# Fitting a minibinder to a bacterial HEPN domain-containing protein

The binder covers a largely helical surface of a bacterial HEPN domain-containing protein, where leucines, alanines and a phenylalanine lie between arginines and an acidic loop. It is a 71-residue minibinder that meets this surface mainly through its first and third helices.

Target sequence: MNARDEVTYRLALSEGFLTEAEQDVTLRRWRSCVDNSQLSVENAGKAVLAVFGVTPRTHDPARELAGVLRRGSVPTAVREVLTSMLADLLALGPQEHFMTDYGDETQYALPWDLFDQASAEDAIAAARRSLATARDATDAVRRWQEQQASTTAEANAARESPPTARSAATERSDER

Starting binder: QELTFKELMLEFMSEMFEFMSELAKETGDEELKKELEKAYKEFEKHGDYKTARKLQRIFRKVIEDYAKKNQ

Predicted complex (target, then binder):
Amino acid sequence: MNARDEVTYRLALSEGFLTEAEQDVTLRRWRSCVDNSQLSVENAGKAVLAVFGVTPRTHDPARELAGVLRRGSVPTAVREVLTSMLADLLALGPQEHFMTDYGDETQYALPWDLFDQASAEDAIAAARRSLATARDATDAVRRWQEQQASTTAEANAARESPPTARSAATERSDER
Amino acid sequence: QELTFKELMLEFMSEMFEFMSELAKETGDEELKKELEKAYKEFEKHGDYKTARKLQRIFRKVIEDYAKKNQ
Repeated sequence: MNARDEVTYRLALSEGFLTEAEQDVTLRRWRSCVDNSQLSVENAGKAVLAVFGVTPRTHDPARELAGVLRRGSVPTAVREVLTSMLADLLALGPQEHFMTDYGDETQYALPWDLFDQASAEDAIAAARRSLATARDATDAVRRWQEQQASTTAEANAARESPPTARSAATERSDER
Repeated sequence: QELTFKELMLEFMSEMFEFMSELAKETGDEELKKELEKAYKEFEKHGDYKTARKLQRIFRKVIEDYAKKNQ
């Protein structure tokens, strides 16, 4: 399984959960909409991480994405897209995953009582934005990686292409 | 046997707070930095979903502020 297949798979999962979240909103199933929206955002984040070769084992891609941003090795445009993705992962993260499953156990509040129409609308908006951002982010990172590969290939080709233009003197050493 | 909400979220919120503090310092937005520190203190004290959700909203503000200032 290569990174391209992982990215495609995670984007497809994100889209699938978003489709279910949109159906949940229509059916006024607020808790389910938040749950499916969170899964959409999570998988969108995992798609972005897959481009960097990162495969998070948890429901928390935000932590791993923050790690990528802290290393600071990406161009500004890529960094802006990744930062936007992190904001969505934080808007709908592990705390929502916990609450949609368990509710607030300290107050015996059921999950269905914790989420209303406003919660669902906010969650699905984050999921829509996250999927769109993930598509943009994976394209941007891929373009940046392809430029790095082309620059390296051009540098290697320059070193291995004819030293003859530079190297009338070097030609004598190359001959033997 | 079952972990509390605070116990499950503590490491996550602590690590995110450190990262968000770095971003807020980089942008120089002292008001937002104060909001972040206050919200984190409330989460540390109460450890409930209400304070966690408020903290994540501030995290989002920090990220958005950082993105605008680093275009």

All structures and binding outcomes here are computed predictions, not laboratory measurements. Each variant is made from, and compared with, the best design so far, called the parent sequence. Replacements always refer to the binder.

## Along the binder's third helix

What happens with p.Arg60Gln and p.Tyr66Trp, both in helix 3?

Result: The pair is predicted to be neutral and is not kept. Binder Gln60 removes a positive charge near target Arg129 and hydrogen-bonds to the target's Ala87 backbone. Binder Trp66, however, loses the tyrosine's hydrogen bond to target Arg79 and only grazes target Leu69. Gains and losses may cancel.

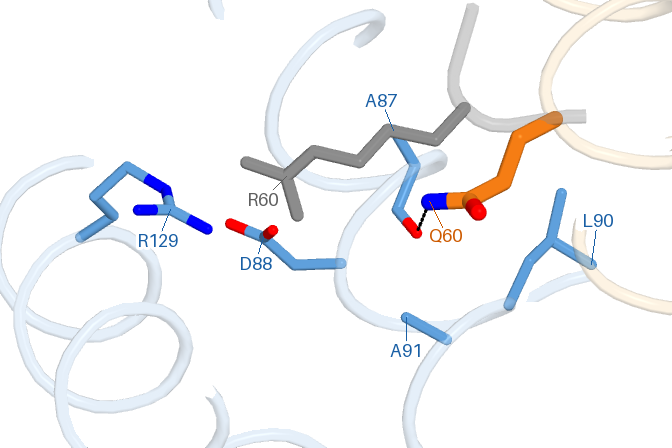
The p.Arg60Gln site, with the old side chain gray, the new one orange, and target residues including Ala87, Ala91 and Arg129 blue. Only one of the repeated predictions is pictured each time, with dashes for its possible hydrogen bonds; a bond that most other predictions lack is treated as absent in the text.

How do the neighboring replacements p.Phe59His and p.Arg60Tyr fare?

Result: They are computed to be unfavorable and are dropped. In the parent sequence, binder Phe59 rests on target Leu90 and binder Arg60 on target Ala91. The variant cannot be placed reliably, so a poor match between polar histidine and leucine is only one possible cause.

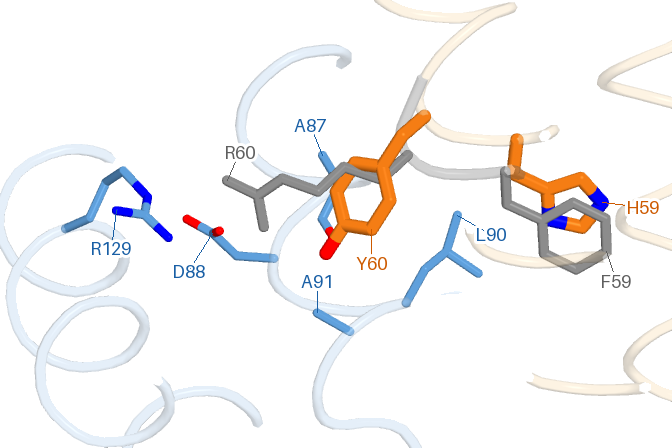
Replacements p.Arg60Tyr and p.Phe59His, with target Leu90, Ala91 and Arg129.

What if p.Tyr49His, at the start of helix 3, accompanies p.Tyr66Trp?

Result: This variant comes out ahead in the prediction and becomes the parent sequence. Binder Tyr49 lies against target Gln95, Glu96 and Met99, whereas His49 hydrogen-bonds to target Asp104 and touches target Leu114. Binder Trp66 trades the bond to target Arg79 for packing against target Leu69 and Arg70. The whole binder shifts, and neither replacement can take sole credit.

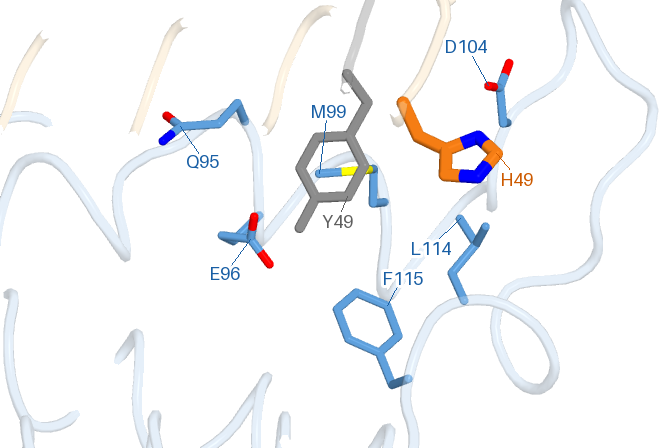
Replacement p.Tyr49His, with target Glu96, Met99, Asp104 and Leu114.

## Around target Phe98 and the adjoining loop

What does p.Met9Gln do in helix 1?

Result: It is predicted to be tolerated, without gain, and is not adopted. Like methionine, glutamine contacts target Phe98, but it turns packing against target Gln95 into a hydrogen bond. That bond may only repay the cost of taking an amide out of water. Binder Phe5 also loses touch with target Glu105.

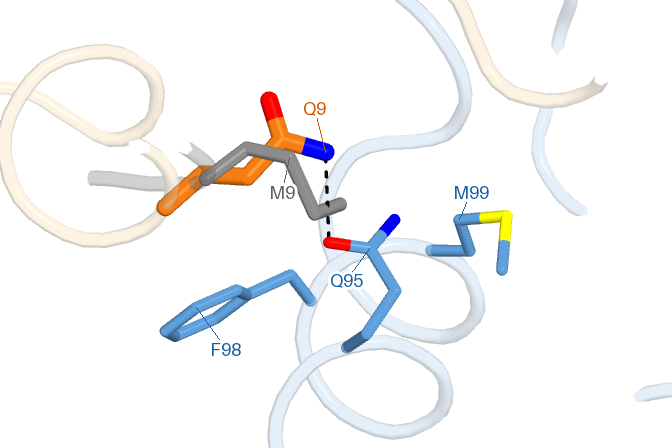
Replacement p.Met9Gln beside target Gln95, Phe98 and Met99.

One position earlier, what is the effect of p.Leu8Asn?

Result: The change is predicted to be neutral, so leucine stays. Both side chains lie against target Phe98, suggesting that this contact does not strictly require a hydrophobic residue.

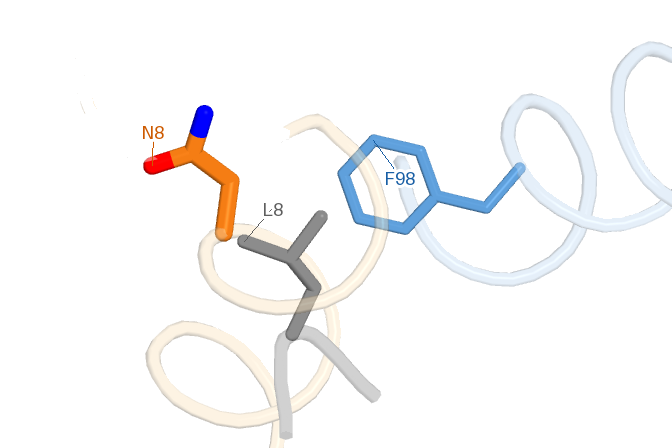
Replacement p.Leu8Asn beside target Phe98.

And what is the effect of p.Leu8Ile?

Result: It is predicted to be beneficial and is carried forward. Isoleucine keeps the contact with target Phe98, while binder Phe5 now reaches target Gly103 and binder Met9 reaches target Met99. Branching closer to the backbone may adjust how the helix sits, though the contact at position 8 does not itself explain the gain.

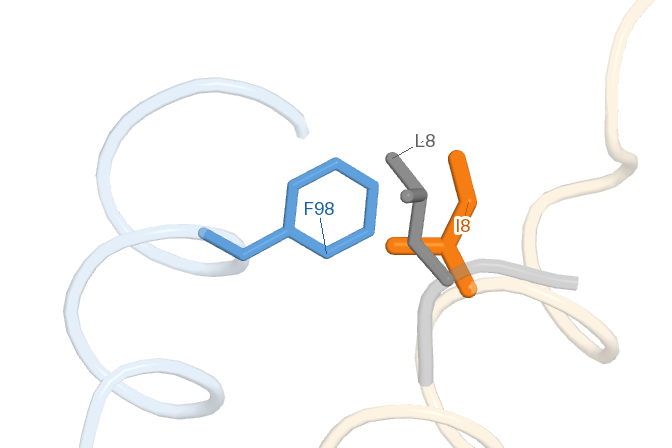
Replacement p.Leu8Ile beside target Phe98.

What follows from p.Phe12Ser in helix 1 with p.Asp48Glu in the loop before helix 3?

Result: The variant is less likely to bind, by the model, and is set aside. Binder Phe12 covers target Pro94, Gln95 and Phe98, while the small serine only brushes the first two. Binder Asp48 hardly meets the target; the longer Glu48 reaches target Gln107 but puts its negative charge near target Asp104. Lost packing, repulsion or both could be responsible.

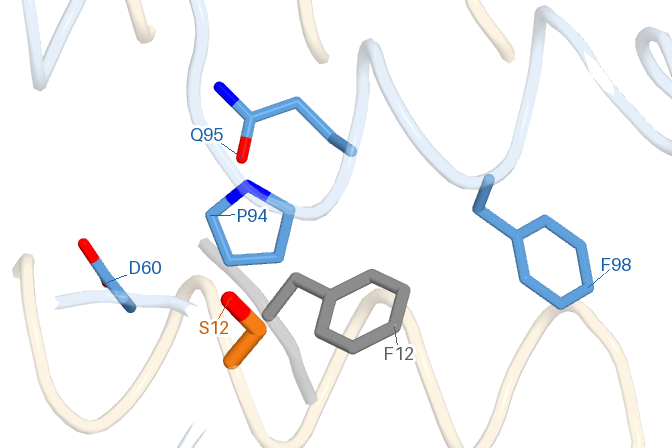
Replacement p.Phe12Ser, with target Pro94, Gln95 and Phe98.

How does the binder respond to p.His49Gly?

Result: The replacement is predicted to be severely damaging, and histidine stays. Glycine preserves the backbone hydrogen bond to target Asp104, but loses the side-chain bond to it and the packing against target Asp104 and Leu114. The histidine ring therefore appears to anchor this end of helix 3, although glycine may also loosen the helix.

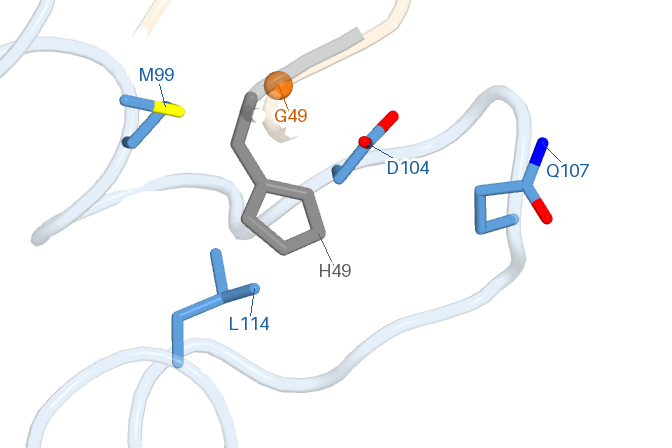
Replacement p.His49Gly, with target Asp104 and Leu114.

What about p.Phe5Trp, early in helix 1?

Result: It is computed to be favorable and joins the parent sequence. Tryptophan retains phenylalanine's contacts with target Phe98 and the target loop from Gly103 to Thr106. It adds packing against target Met99 and a hydrogen bond to the target's Gly103 backbone. The larger ring and its NH donor, which phenylalanine lacks, plausibly explain the gain.

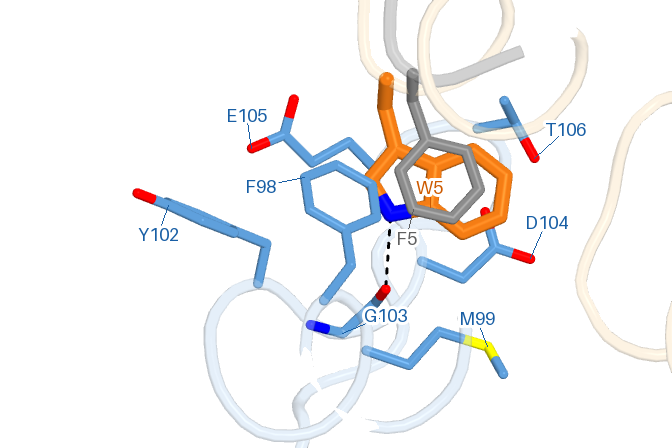
Replacement p.Phe5Trp, with target Phe98, Met99 and Gly103 through Thr106.

What happens when p.Phe12Ile is paired with p.Gln56Ile in helix 3?

Result: The pair is predicted to be advantageous, and both are kept. Unlike serine, binder Ile12 maintains the packing against target Pro94, Gln95 and Phe98. Binder Ile56 gives up hydrogen bonds to target Glu96 and the target's Ala91 backbone, and rests on Ala91 and Gln95. Compact nonpolar side chains may suit this patch, but their separate contributions are unknown.

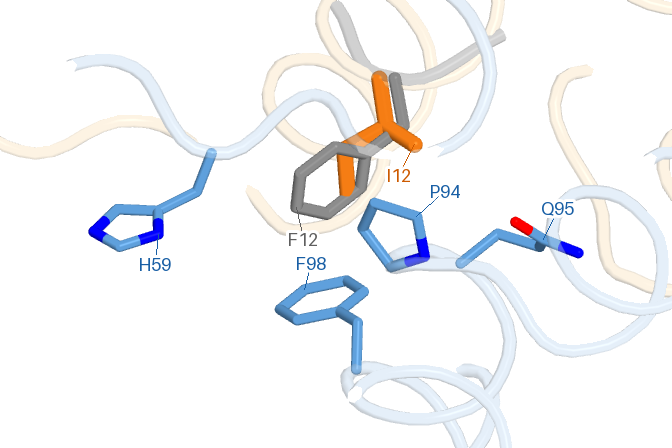
Replacement p.Phe12Ile, with target Pro94, Gln95 and Phe98.

## The target's leucine patch and the sites on either side

Farther along helix 1, what does p.Phe19Ile do?

Result: It comes out behind in the prediction and is not adopted. Binder Phe19 spans target Ala62, Arg63, Ala66, Leu86 and Leu90, of which isoleucine reaches only Arg63. Binder Glu22 moves its salt bridge from target Arg63 to Arg70, which binder Leu23 also now contacts. In this parent sequence, that apparently does not make up for the missing ring.

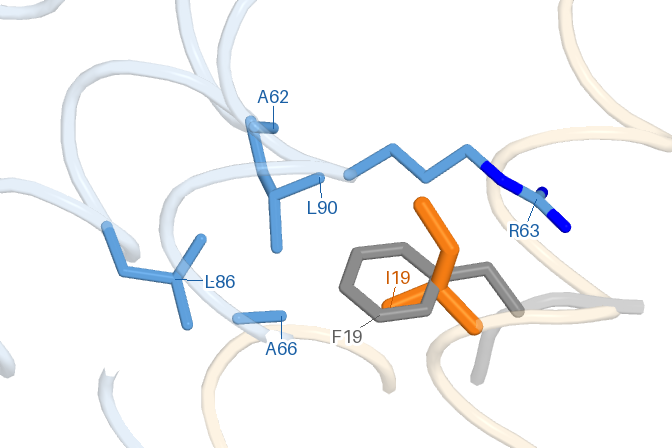
Replacement p.Phe19Ile among target Ala62, Arg63, Ala66, Leu86 and Leu90.

How does p.Ile63His in helix 3 fare?

Result: It is predicted to be strongly deleterious and is discarded. Binder Ile63 sits against target Leu86, Ala87 and Leu90, a nonpolar patch that probably accommodates a polar ring poorly. The variant has no dependable modelled position, so its own contacts are unknown.

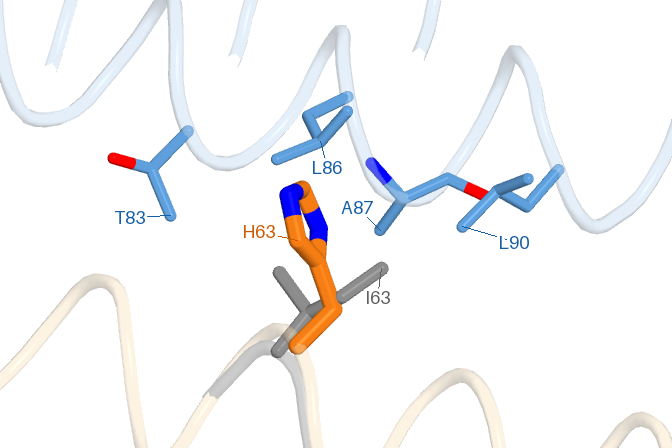
Replacement p.Ile63His overlaid on the parent's pose, with target Thr83, Leu86, Ala87 and Leu90.

What if p.Phe19Ile is combined with p.His49Arg?

Result: The combination is computed to be unfavorable, leaving the parent sequence unchanged. Binder Ile19 again touches only target Arg63. Binder Arg49 contacts target Met99, Leu114 and Phe115 and keeps the backbone bond to target Asp104, but lacks histidine's side-chain bond there. Since p.Phe19Ile alone also falls behind, arginine's share is unclear.

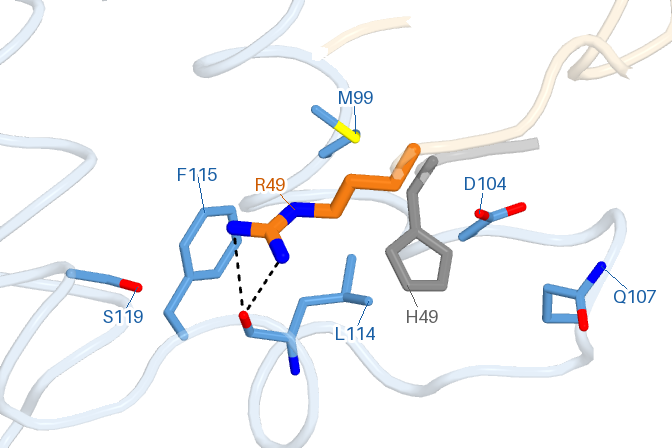
Replacement p.His49Arg, with target Met99, Asp104, Leu114 and Phe115.

What comes of p.Leu23Asp in helix 1 with p.His49Met, p.Arg53Val and p.Ala67His in helix 3?

Result: The variant is far less likely to bind, by the model, and none is kept. In the parent sequence, binder His49 bonds to target Asp104, and binder Arg53 to target Glu96 and the target's Leu114 backbone. Binder Ala67 meets target Thr83, and binder Leu23 skims target Arg70. Losing the polar bonds may matter, but the variant's placement is too uncertain to identify a cause.

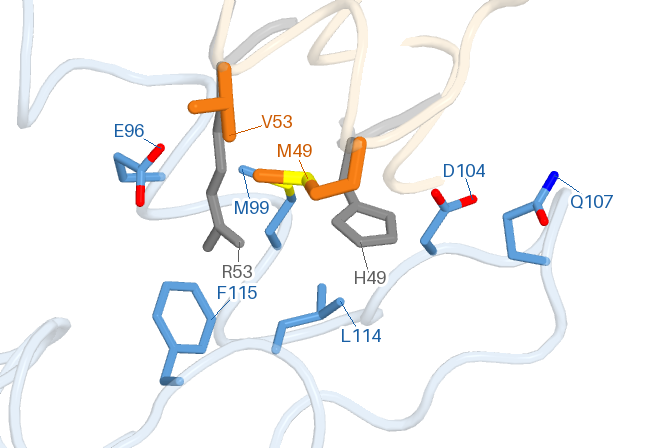
Replacements p.His49Met and p.Arg53Val overlaid on the parent's pose, with target Glu96, Asp104 and Leu114.

What comes of p.Met16Asn and p.Phe19Ile in helix 1 with p.Arg60Gln and p.Ile63Val in helix 3?

Result: Together they are predicted to be beneficial, and all are carried forward. Packing narrows: binder Asn16 retains target Leu90, binder Ile19 target Arg63, and binder Val63 target Leu86. Binder Gln60 exchanges a salt bridge with target Asp88 for a hydrogen bond to the target's Ala87 backbone, removing a like charge near target Arg129. Binder Glu22 and Leu23 engage target Arg70, as they do with p.Phe19Ile alone. Reduced repulsion or a better joint fit of smaller side chains may offset the lost ring, but no single contribution is isolated.

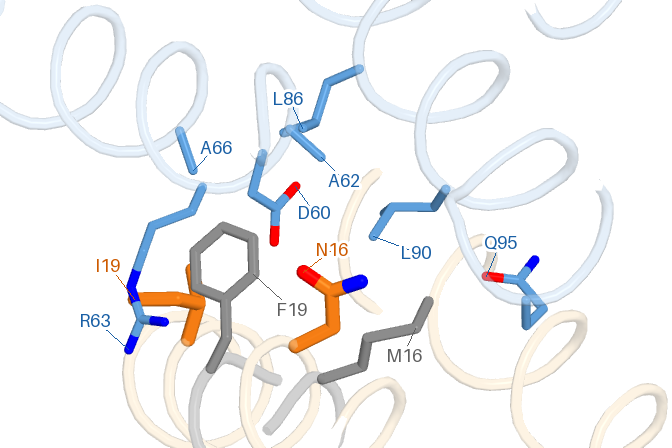
Replacements p.Phe19Ile and p.Met16Asn, with target Arg63, Leu86, Leu90 and Gln95.

What does p.Ile56Tyr do in helix 3?

Result: It is predicted to be damaging, so isoleucine stays. Binder Ile56 lies against target Leu90, Ala91 and Gln95. Tyrosine adds a hydrogen bond to that glutamine but loses the alanine contact, and binder Gln60 loses its bond to target Ala87. The bulky ring may disturb the seating of helix 3.

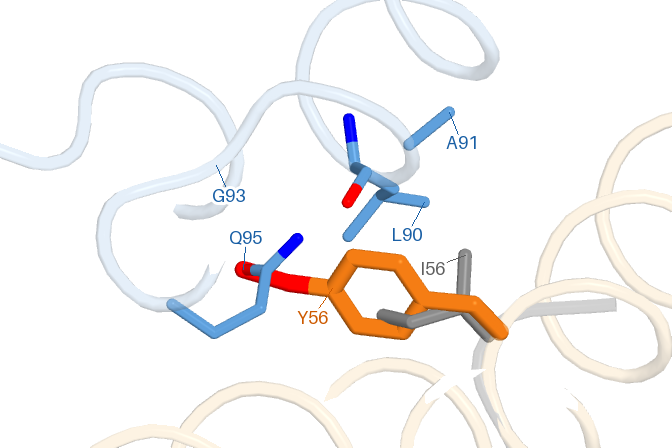
Replacement p.Ile56Tyr, with target Leu90, Ala91 and Gln95.

## The interface as a whole

The best design comes out far ahead of the starting binder in the prediction. It carries p.Phe5Trp, p.Leu8Ile, p.Phe12Ile, p.Met16Asn, p.Phe19Ile, p.Tyr49His, p.Gln56Ile, p.Arg60Gln, p.Ile63Val and p.Tyr66Trp, and its interface is modelled with confidence.

Final binder: QELTWKEIMLEIMSENFEIMSELAKETGDEELKKELEKAYKEFEKHGDHKTARKLIRIFQKVVEDWAKKNQ

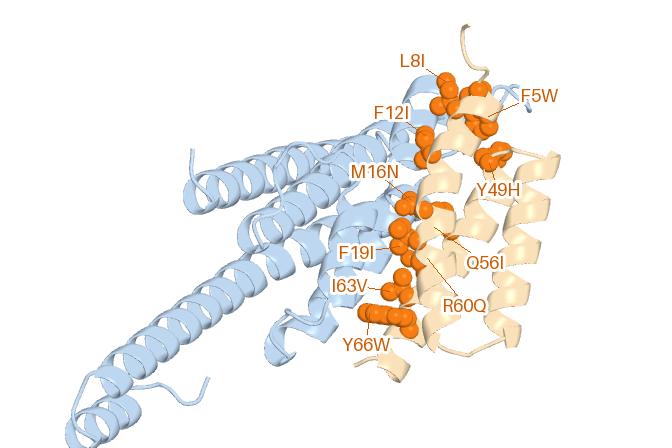
The final complex, with the target pale blue, the binder pale orange and side chains that differ from the start as orange spheres.

Around target Phe98 and the acidic loop, the predictions favor tryptophan at binder position 5, isoleucine at 8 and histidine at 49, each supported by a single-replacement comparison. Both rings combine packing with hydrogen bonding. Along the target's helices, they favor compact nonpolar side chains at binder positions 12, 56 and 63, uncharged glutamine at 60 and tryptophan at 66, though these all arrive in combinations. Binder glutamates 15, 18, 22 and 26 complement target Arg63 and Arg70.

The predictions argue against glycine at binder position 49, histidine at 63 and tyrosine at 56, and less certainly against serine at 12 or histidine at 59. Position 19 needs judging in context: giving up its phenylalanine is computed to be unfavorable alone, yet favorable as part of a set with the replacements at 16, 60 and 63.